The target is a bacterial GIY-YIG catalytic domain protein: MTTFGKSIRIYLRDGIITEIKVGEIVNQTIQSIACSRNRVSELANYSESQRPGVYFLFGLDEKPKAYIGEAENVYDRIQQHIKGKDFWNEVIFFVSKDENLTKAHVKYLESRLIEMAFSTKRYTIKNKTRPPLPTLPAADRDAIEEFLTYIKLLIGVLGHNF

The starting design is a 74-residue minibinder: NNERNEEEKEEFEEQIKEALSDPDFLEQLREQTGGDRLTIDVSVEMDDDGGFTVTIHIYPEDEDEEELEEKLEQ

Here is the predicted structure of the unmutated complex.
Amino acid sequence: MTTFGKSIRIYLRDGIITEIKVGEIVNQTIQSIACSRNRVSELANYSESQRPGVYFLFGLDEKPKAYIGEAENVYDRIQQHIKGKDFWNEVIFFVSKDENLTKAHVKYLESRLIEMAFSTKRYTIKNKTRPPLPTLPAADRDAIEEFLTYIKLLIGVLGHNF
Amino acid sequence: NNERNEEEKEEFEEQIKEALSDPDFLEQLREQTGGDRLTIDVSVEMDDDGGFTVTIHIYPEDEDEEELEEKLEQ
Repeated sequence: MTTFGKSIRIYLRDGIITEIKVGEIVNQTIQSIACSRNRVSELANYSESQRPGVYFLFGLDEKPKAYIGEAENVYDRIQQHIKGKDFWNEVIFFVSKDENLTKAHVKYLESRLIEMAFSTKRYTIKNKTRPPLPTLPAADRDAIEEFLTYIKLLIGVLGHNF
Repeated sequence: NNERNEEEKEEFEEQIKEALSDPDFLEQLREQTGGDRLTIDVSVEMDDDGGFTVTIHIYPEDEDEEELEEKLEQ
């Protein structure tokens, strides 16, 4: 049966809209964290950042820019990008509360999200390649496609439309 | 400072309402909920330490009493 409705929660611990934002969808395992570039060191305080996941780097100059990646440890990967990429001023990453995302799952999500990003034309996409879509068992694929719809929902609420 | 936090709350609420005005995003919401019409409620709760949680409730149908009564006839 279809859902009757959805509830999205965005929490700002310090009450400042430029701070770290923690997002979720009620009764779903997805967890998002949005963080400005200059506060990335604070992500060390969030155990969620140590998990496998996918992330978006956004730059908000005259032309909106985005880069999409995956990592087995999102925090470590974001730290690398502080040194390696200059275009971005915001990161949003997505992990699962139950830690069940596998390496194959995050590569699948990355591939799908990069294809969607190139299709939208709203952003200059900084990714140089389009990684091939991994093969997943049908049940896994259906679950991960559902997780993908939740990523789109949360990122849209946070002001980015893919 | 509760006055500053209230101003921040209102500003974030406006940012959320702006995002929810995007026609492509609204179409995505209709597809995910299965409804032709959506009711979207935005509420904010502040905690004692000055933090706040924004909750966005998305329903597939209007809450009109006549529409609810018609559904109950079935």

The site combines a strand edge with a neighbouring helix. The binder's second strand, from Gly51 to Ile58, pairs with the target's backbone from Lys6 to Arg13. Its first helix lies against target Ile10, Leu12, Ile17 and Lys21, and its second covers the target helix from Thr149 to Val157. To one side, binder Asp22 and Asp24 form salt bridges with target Arg122. All structures and outcomes here are inferred by computation, not observed in experiments. Each mutant is made from, and compared with, the best design so far, called the reference.

Gly50→Met ranks worse than the starting design. The binder's glycine sits at the start of the pairing strand, brushing target Arg13, Asp14 and Gly15. Methionine finds no firmer contact there, and the first helix loses its hold on target Ile17. The entrance to the strand may need glycine's small size or backbone freedom.

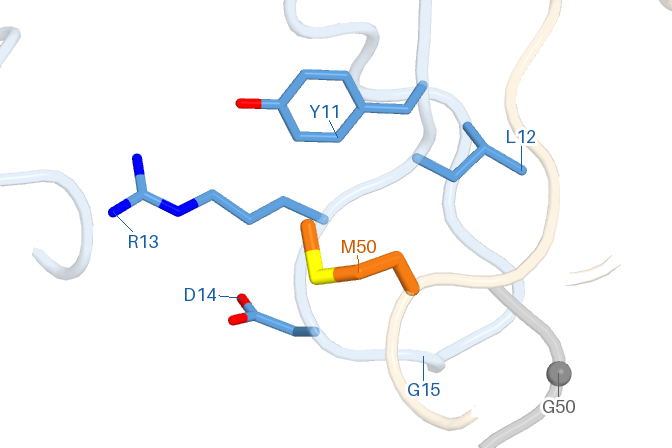
Gly50→Met near target Arg13, Asp14 and Gly15, with the old binder laid onto the new pose, the old side chain in gray, the new in orange and target residues in blue. In every panel, a dashed line is a polar contact in that particular model; the text follows the consensus of the predictions, so the two can differ.

Phe52→Lys also ranks worse. Lysine keeps this strand position's backbone hydrogen bond and packing with target Leu12, but gives up the ring's contact with target Gly15. The first helix again loses target Ile17, although binder Gln15 picks up target Leu158 and Gly159. A charged tip is probably a poor match for this largely nonpolar spot.

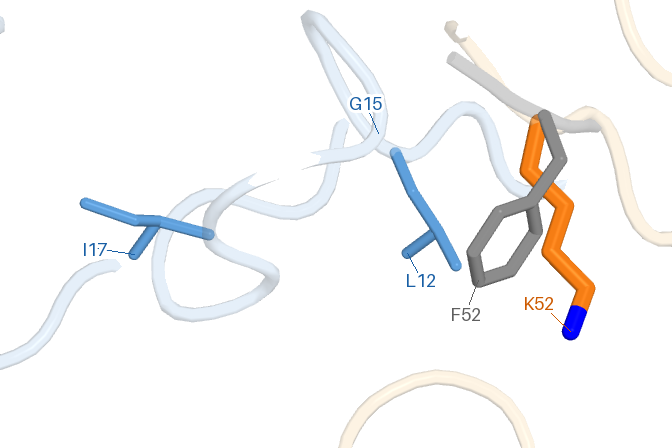
Phe52→Lys beside target Leu12, Gly15 and Ile17.

With Phe12→Leu and Val54→Ser together, the design ranks far worse. In the reference, binder Phe12 reaches from the first helix to target Ile10, Leu12, Ile17 and Lys21, while binder Val54 pairs with the backbone of that same Ile10. The mutant cannot be placed reliably on the target. Shrinking the ring and making the strand residue polar may undermine a shared hydrophobic core, but their effects cannot be separated.

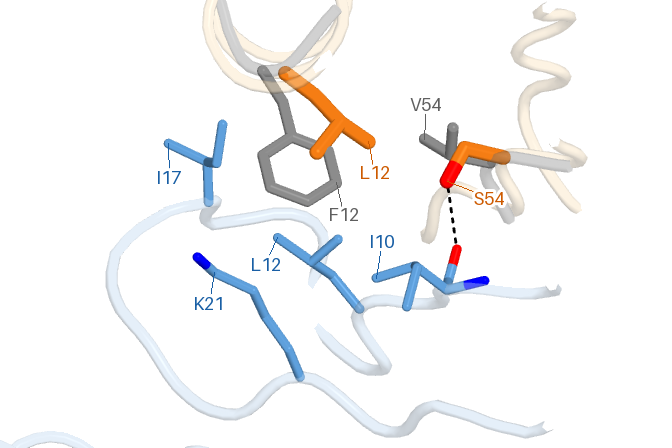
Phe12→Leu and Val54→Ser with target Ile10, Leu12, Ile17 and Lys21.

The mutant carrying Glu11→Arg and Gln15→Gly ranks worse. Both positions lie on the first helix near target Ile17. Arginine only grazes it where glutamate packed against it, glycine drops glutamine's faint contact, and binder Glu8 loses its hydrogen bond to the Ile17 backbone. Glycine tends to destabilize helices, which could contribute, though either mutation may be responsible.

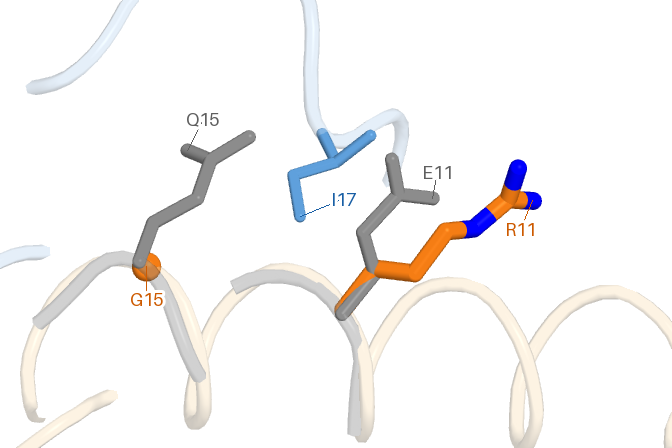
Glu11→Arg and Gln15→Gly next to target Ile17.

Thr53→Lys gives a worse ranking. The threonine, on the pairing strand, rests against target Arg9. Lysine does too, but brings a positive charge close to the arginine's own, so repulsion is a likely cost. Binder Pro60 gains a contact with target Thr3, while the helices lose hydrogen bonds to target Ile17 and Thr149.

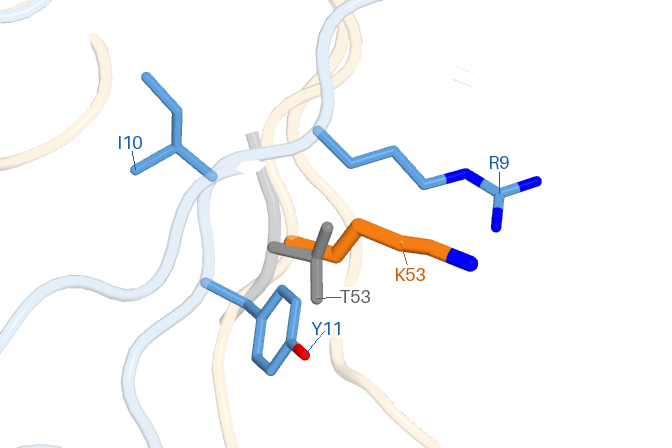
Thr53→Lys alongside target Arg9, Ile10 and Tyr11.

Combining Asp24→Thr with Ile56→Asp ranks far worse, and no dependable pose emerges. The first mutation removes the second helix's salt bridge to target Arg122. The other puts a carboxylate in mid-strand, where isoleucine paired with target Ile8 and leaned on target Val157. Burying a charge among nonpolar groups is costly and is a plausible cause, though this pair does not isolate it.

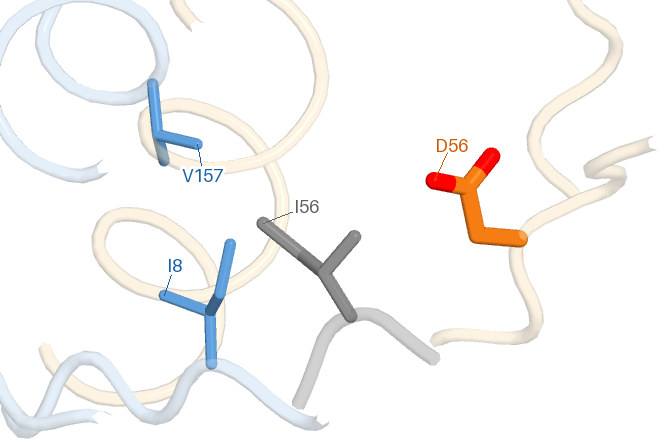
Ile56→Asp near target Ile8 and Val157, with the mutant laid onto the earlier design's pose.

On its own, Gly51→Val ranks worse. The glycine makes a backbone hydrogen bond with target Arg13 at one end of the strand pairing. Valine loses that bond and packs against target Tyr11 instead. Its branched side chain may keep the backbones apart, at a price the new packing does not repay.

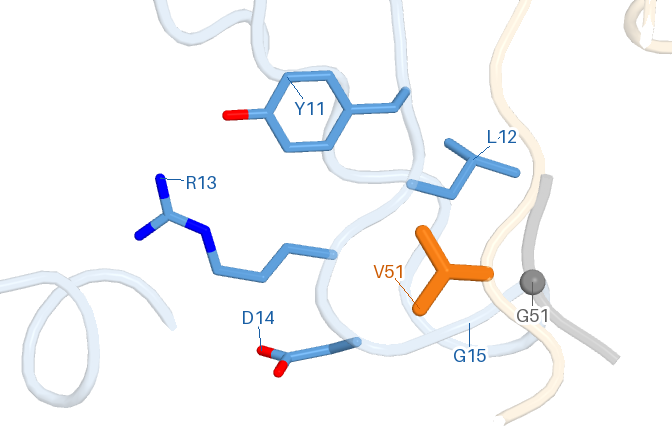
Gly51→Val beside the target stretch from Tyr11 to Gly15.

Glu8→Asn with Asp24→Gly ranks about level with the reference, which remains the starting design. Binder Asn8 only skims target Gly15 and lacks glutamate's hydrogen bond to target Ile17, while Gly24 gives up the salt bridge to target Arg122. Binder Glu11 also stops packing against Ile17. These peripheral contacts appear dispensable, which points to Ile56→Asp as the likelier problem in the earlier pair.

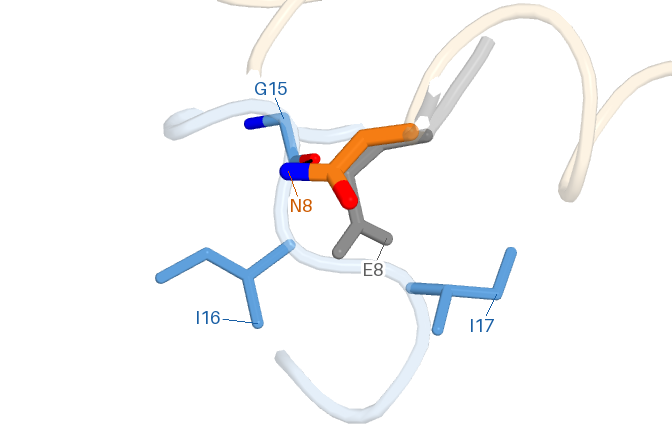
Glu8→Asn near target Gly15, Ile16 and Ile17.

The pair Thr53→Ile and Ile56→Ser ranks far worse. The original strand residues touch target Arg9 and Val157 respectively, and the mutant's placement is too uncertain to read new contacts from. Serine is uncharged, so simply losing nonpolar bulk at binder position 56 may be damaging, although the mutation at 53 could share the blame.

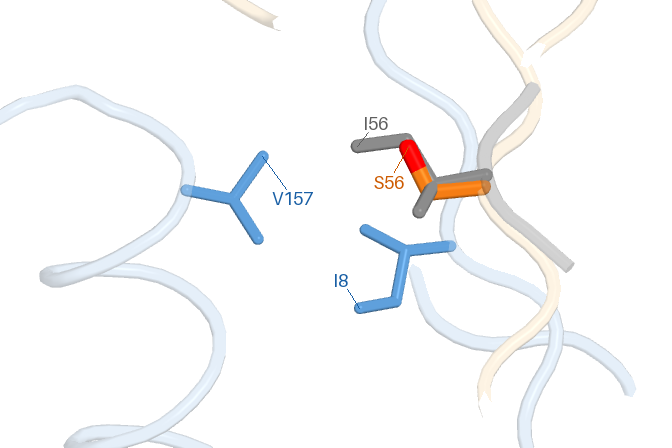
Ile56→Ser with target Ile8 and Val157.

When Ile56→Glu is joined by Ile58→Glu, the ranking is again far worse. The isoleucines pair with the backbones of target Ile8 and Lys6, whereas the mutant has no trustworthy pose. Glutamate could in principle make the same backbone bonds, so the trouble probably lies in crowding negative charges onto the strand face that meets hydrophobic target surface.

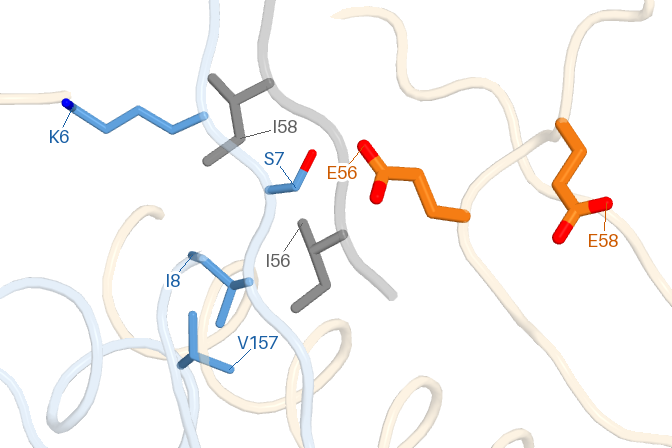
Ile56→Glu and Ile58→Glu near target Lys6, Ser7, Ile8 and Val157, with the mutant laid onto the earlier design's pose.

Thr33→Phe ranks better and becomes the reference. The threonine, on the second helix, has no lasting contact with the target, but phenylalanine reaches target Gly5 and Lys6. Glycine leaves its backbone open for a large side chain to lie against, and the gain likely comes from covering that surface.

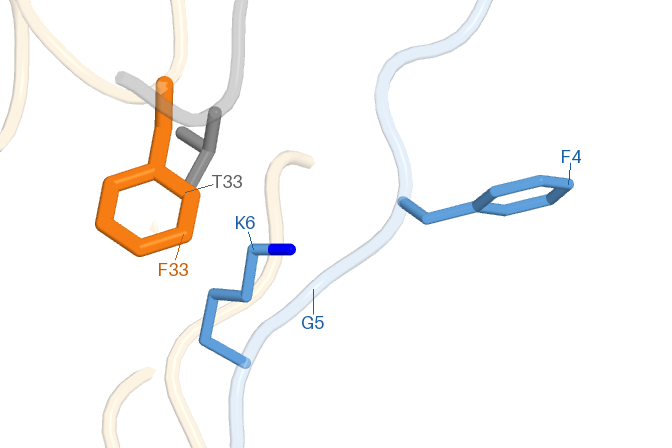
Thr33→Phe beside target Phe4, Gly5 and Lys6.

Phe33→Met plus Asp49→Glu leaves the ranking about the same, and neither is kept. Methionine covers target Gly5 and Lys6 as the ring does, suggesting that nonpolar reach matters more here than aromaticity. In the binder loop before the pairing strand, Glu49 loses only aspartate's glancing contact with target Arg13.

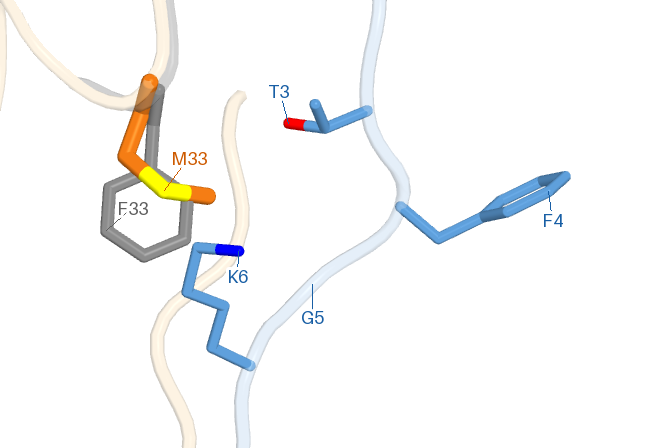
Phe33→Met beside target Thr3, Phe4, Gly5 and Lys6.

Together, Glu11→Tyr and Phe25→Leu rank far worse. Binder Glu11 has no steady contact in this reference, and tyrosine adds one with target Ile16. On the second helix, however, Phe25 covers target Gly156 and Val157, while leucine reaches only Gly156. The binder's own Ile16 and Ile56 also lose Val157, and its Gln32 loses the hydrogen bond to target Thr149, suggesting a looser fit along the target helix.

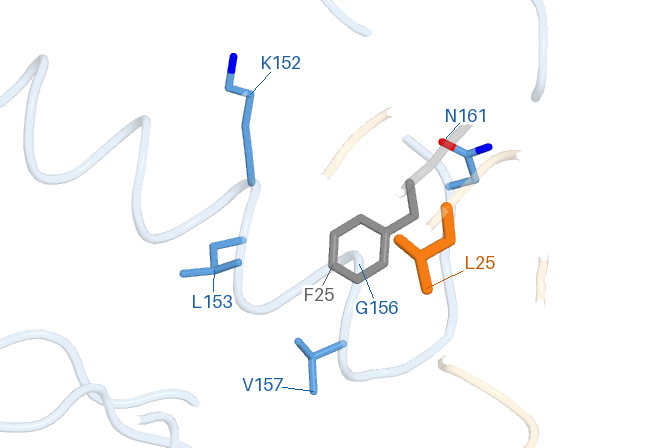
Phe25→Leu among target Lys152, Leu153, Gly156, Val157 and Asn161.

Phe25→Leu alone ranks far worse as well, so it is enough to produce such a drop without the tyrosine. Leucine again keeps target Gly156 and loses Val157. Hydrophobicity by itself seems insufficient: a broad, flat ring can probably lie across the hollow that glycine leaves in the helix and still reach the valine.

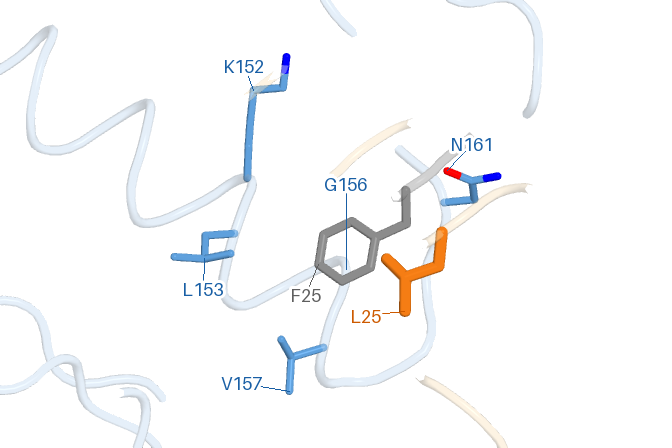
Phe25→Leu as a single mutation, facing target Leu153, Gly156 and Val157.

Gln15→Trp with Ala19→Asn ranks better, and both first-helix mutations enter the reference. Where glutamine had no stable contact, tryptophan spans target Ile17, Lys21 and Leu158. Asparagine retains alanine's packing against target Val157, hydrogen-bonds to its backbone and also touches target Gly159. Binder Phe33 gains target Leu153, while binder Ile16 and Ile56 lose packing with target Val157 and Ile8 respectively. The benefit could come from burying the indole, from satisfying a backbone group at the end of the target helix, or from both.

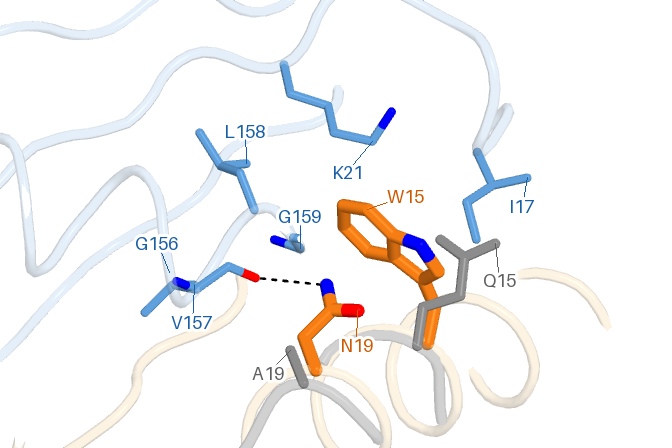
Gln15→Trp and Ala19→Asn with target Ile17, Lys21, Val157, Leu158 and Gly159.

The mutant with Phe52→Leu and Val54→Ala ranks better, and both mutations are kept. The backbone bonds to target Leu12 and Ile10 persist, and leucine packs against target Leu12 and Gly15, whereas the ring in the reference covers only Gly15. Binder Ile56 and Ile58 now pack against target Ile8, with Ile56 leaving target Val157, and binder Thr53 shifts from target Tyr11 to Arg9. Smaller side chains that stay nonpolar may let the strand settle more snugly, though neither mutation can be credited alone.

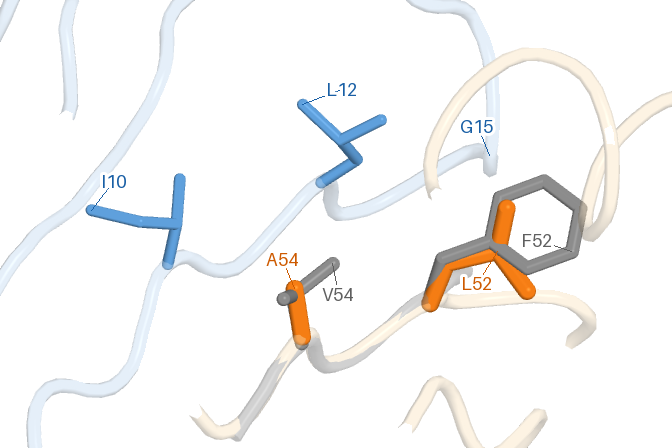
Phe52→Leu and Val54→Ala beside target Ile10, Leu12 and Gly15.

The best design overall carries Gln15→Trp, Ala19→Asn, Thr33→Phe, Phe52→Leu and Val54→Ala. It ranks far better than the start, and its interface is predicted with confidence.

Its sequence is: NNERNEEEKEEFEEWIKENLSDPDFLEQLREQFGGDRLTIDVSVEMDDDGGLTATIHIYPEDEDEEELEEKLEQ

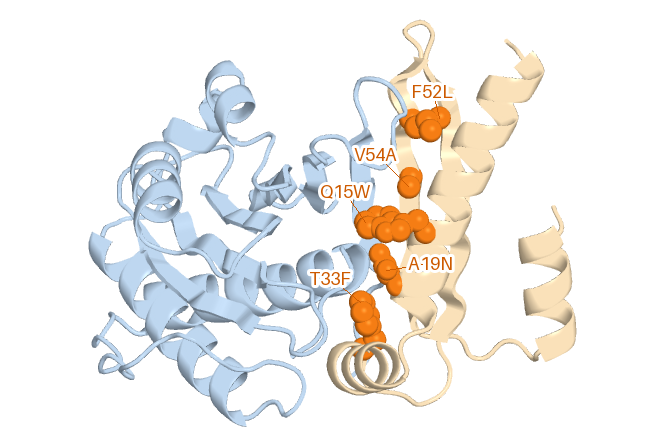
The whole final complex, with the target in pale blue, the binder in pale orange and the side chains that differ from the start as orange spheres.

The predictions favor a binder that pairs a strand with target Lys6 to Arg13 and keeps that strand's inward face nonpolar. That means isoleucine at binder positions 56 and 58, over target Ile8, and the smaller combination of leucine and alanine at 52 and 54. Glycine is preferred at 50 and 51 over the bulkier residues tried there.

On the binder's helices, the clearest preference is for phenylalanine at 25, against target Gly156 and Val157. The predictions also favor a large nonpolar residue at 33, phenylalanine or methionine, over target Gly5 and Lys6, and Trp15 together with Asn19 around the end of the target helix. Binder Phe12 looks worth keeping, though it was changed only as part of a pair. The polar contacts of binder Glu8 and Asp24 seem to add little to predicted binding.

The changes to avoid, on this computed evidence, are leucine at binder position 25, lysine at 52, and a positive charge at 53 beside target Arg9. Polar or charged residues at 54, 56 and 58 also appear unfavorable, although each was tried only alongside another mutation.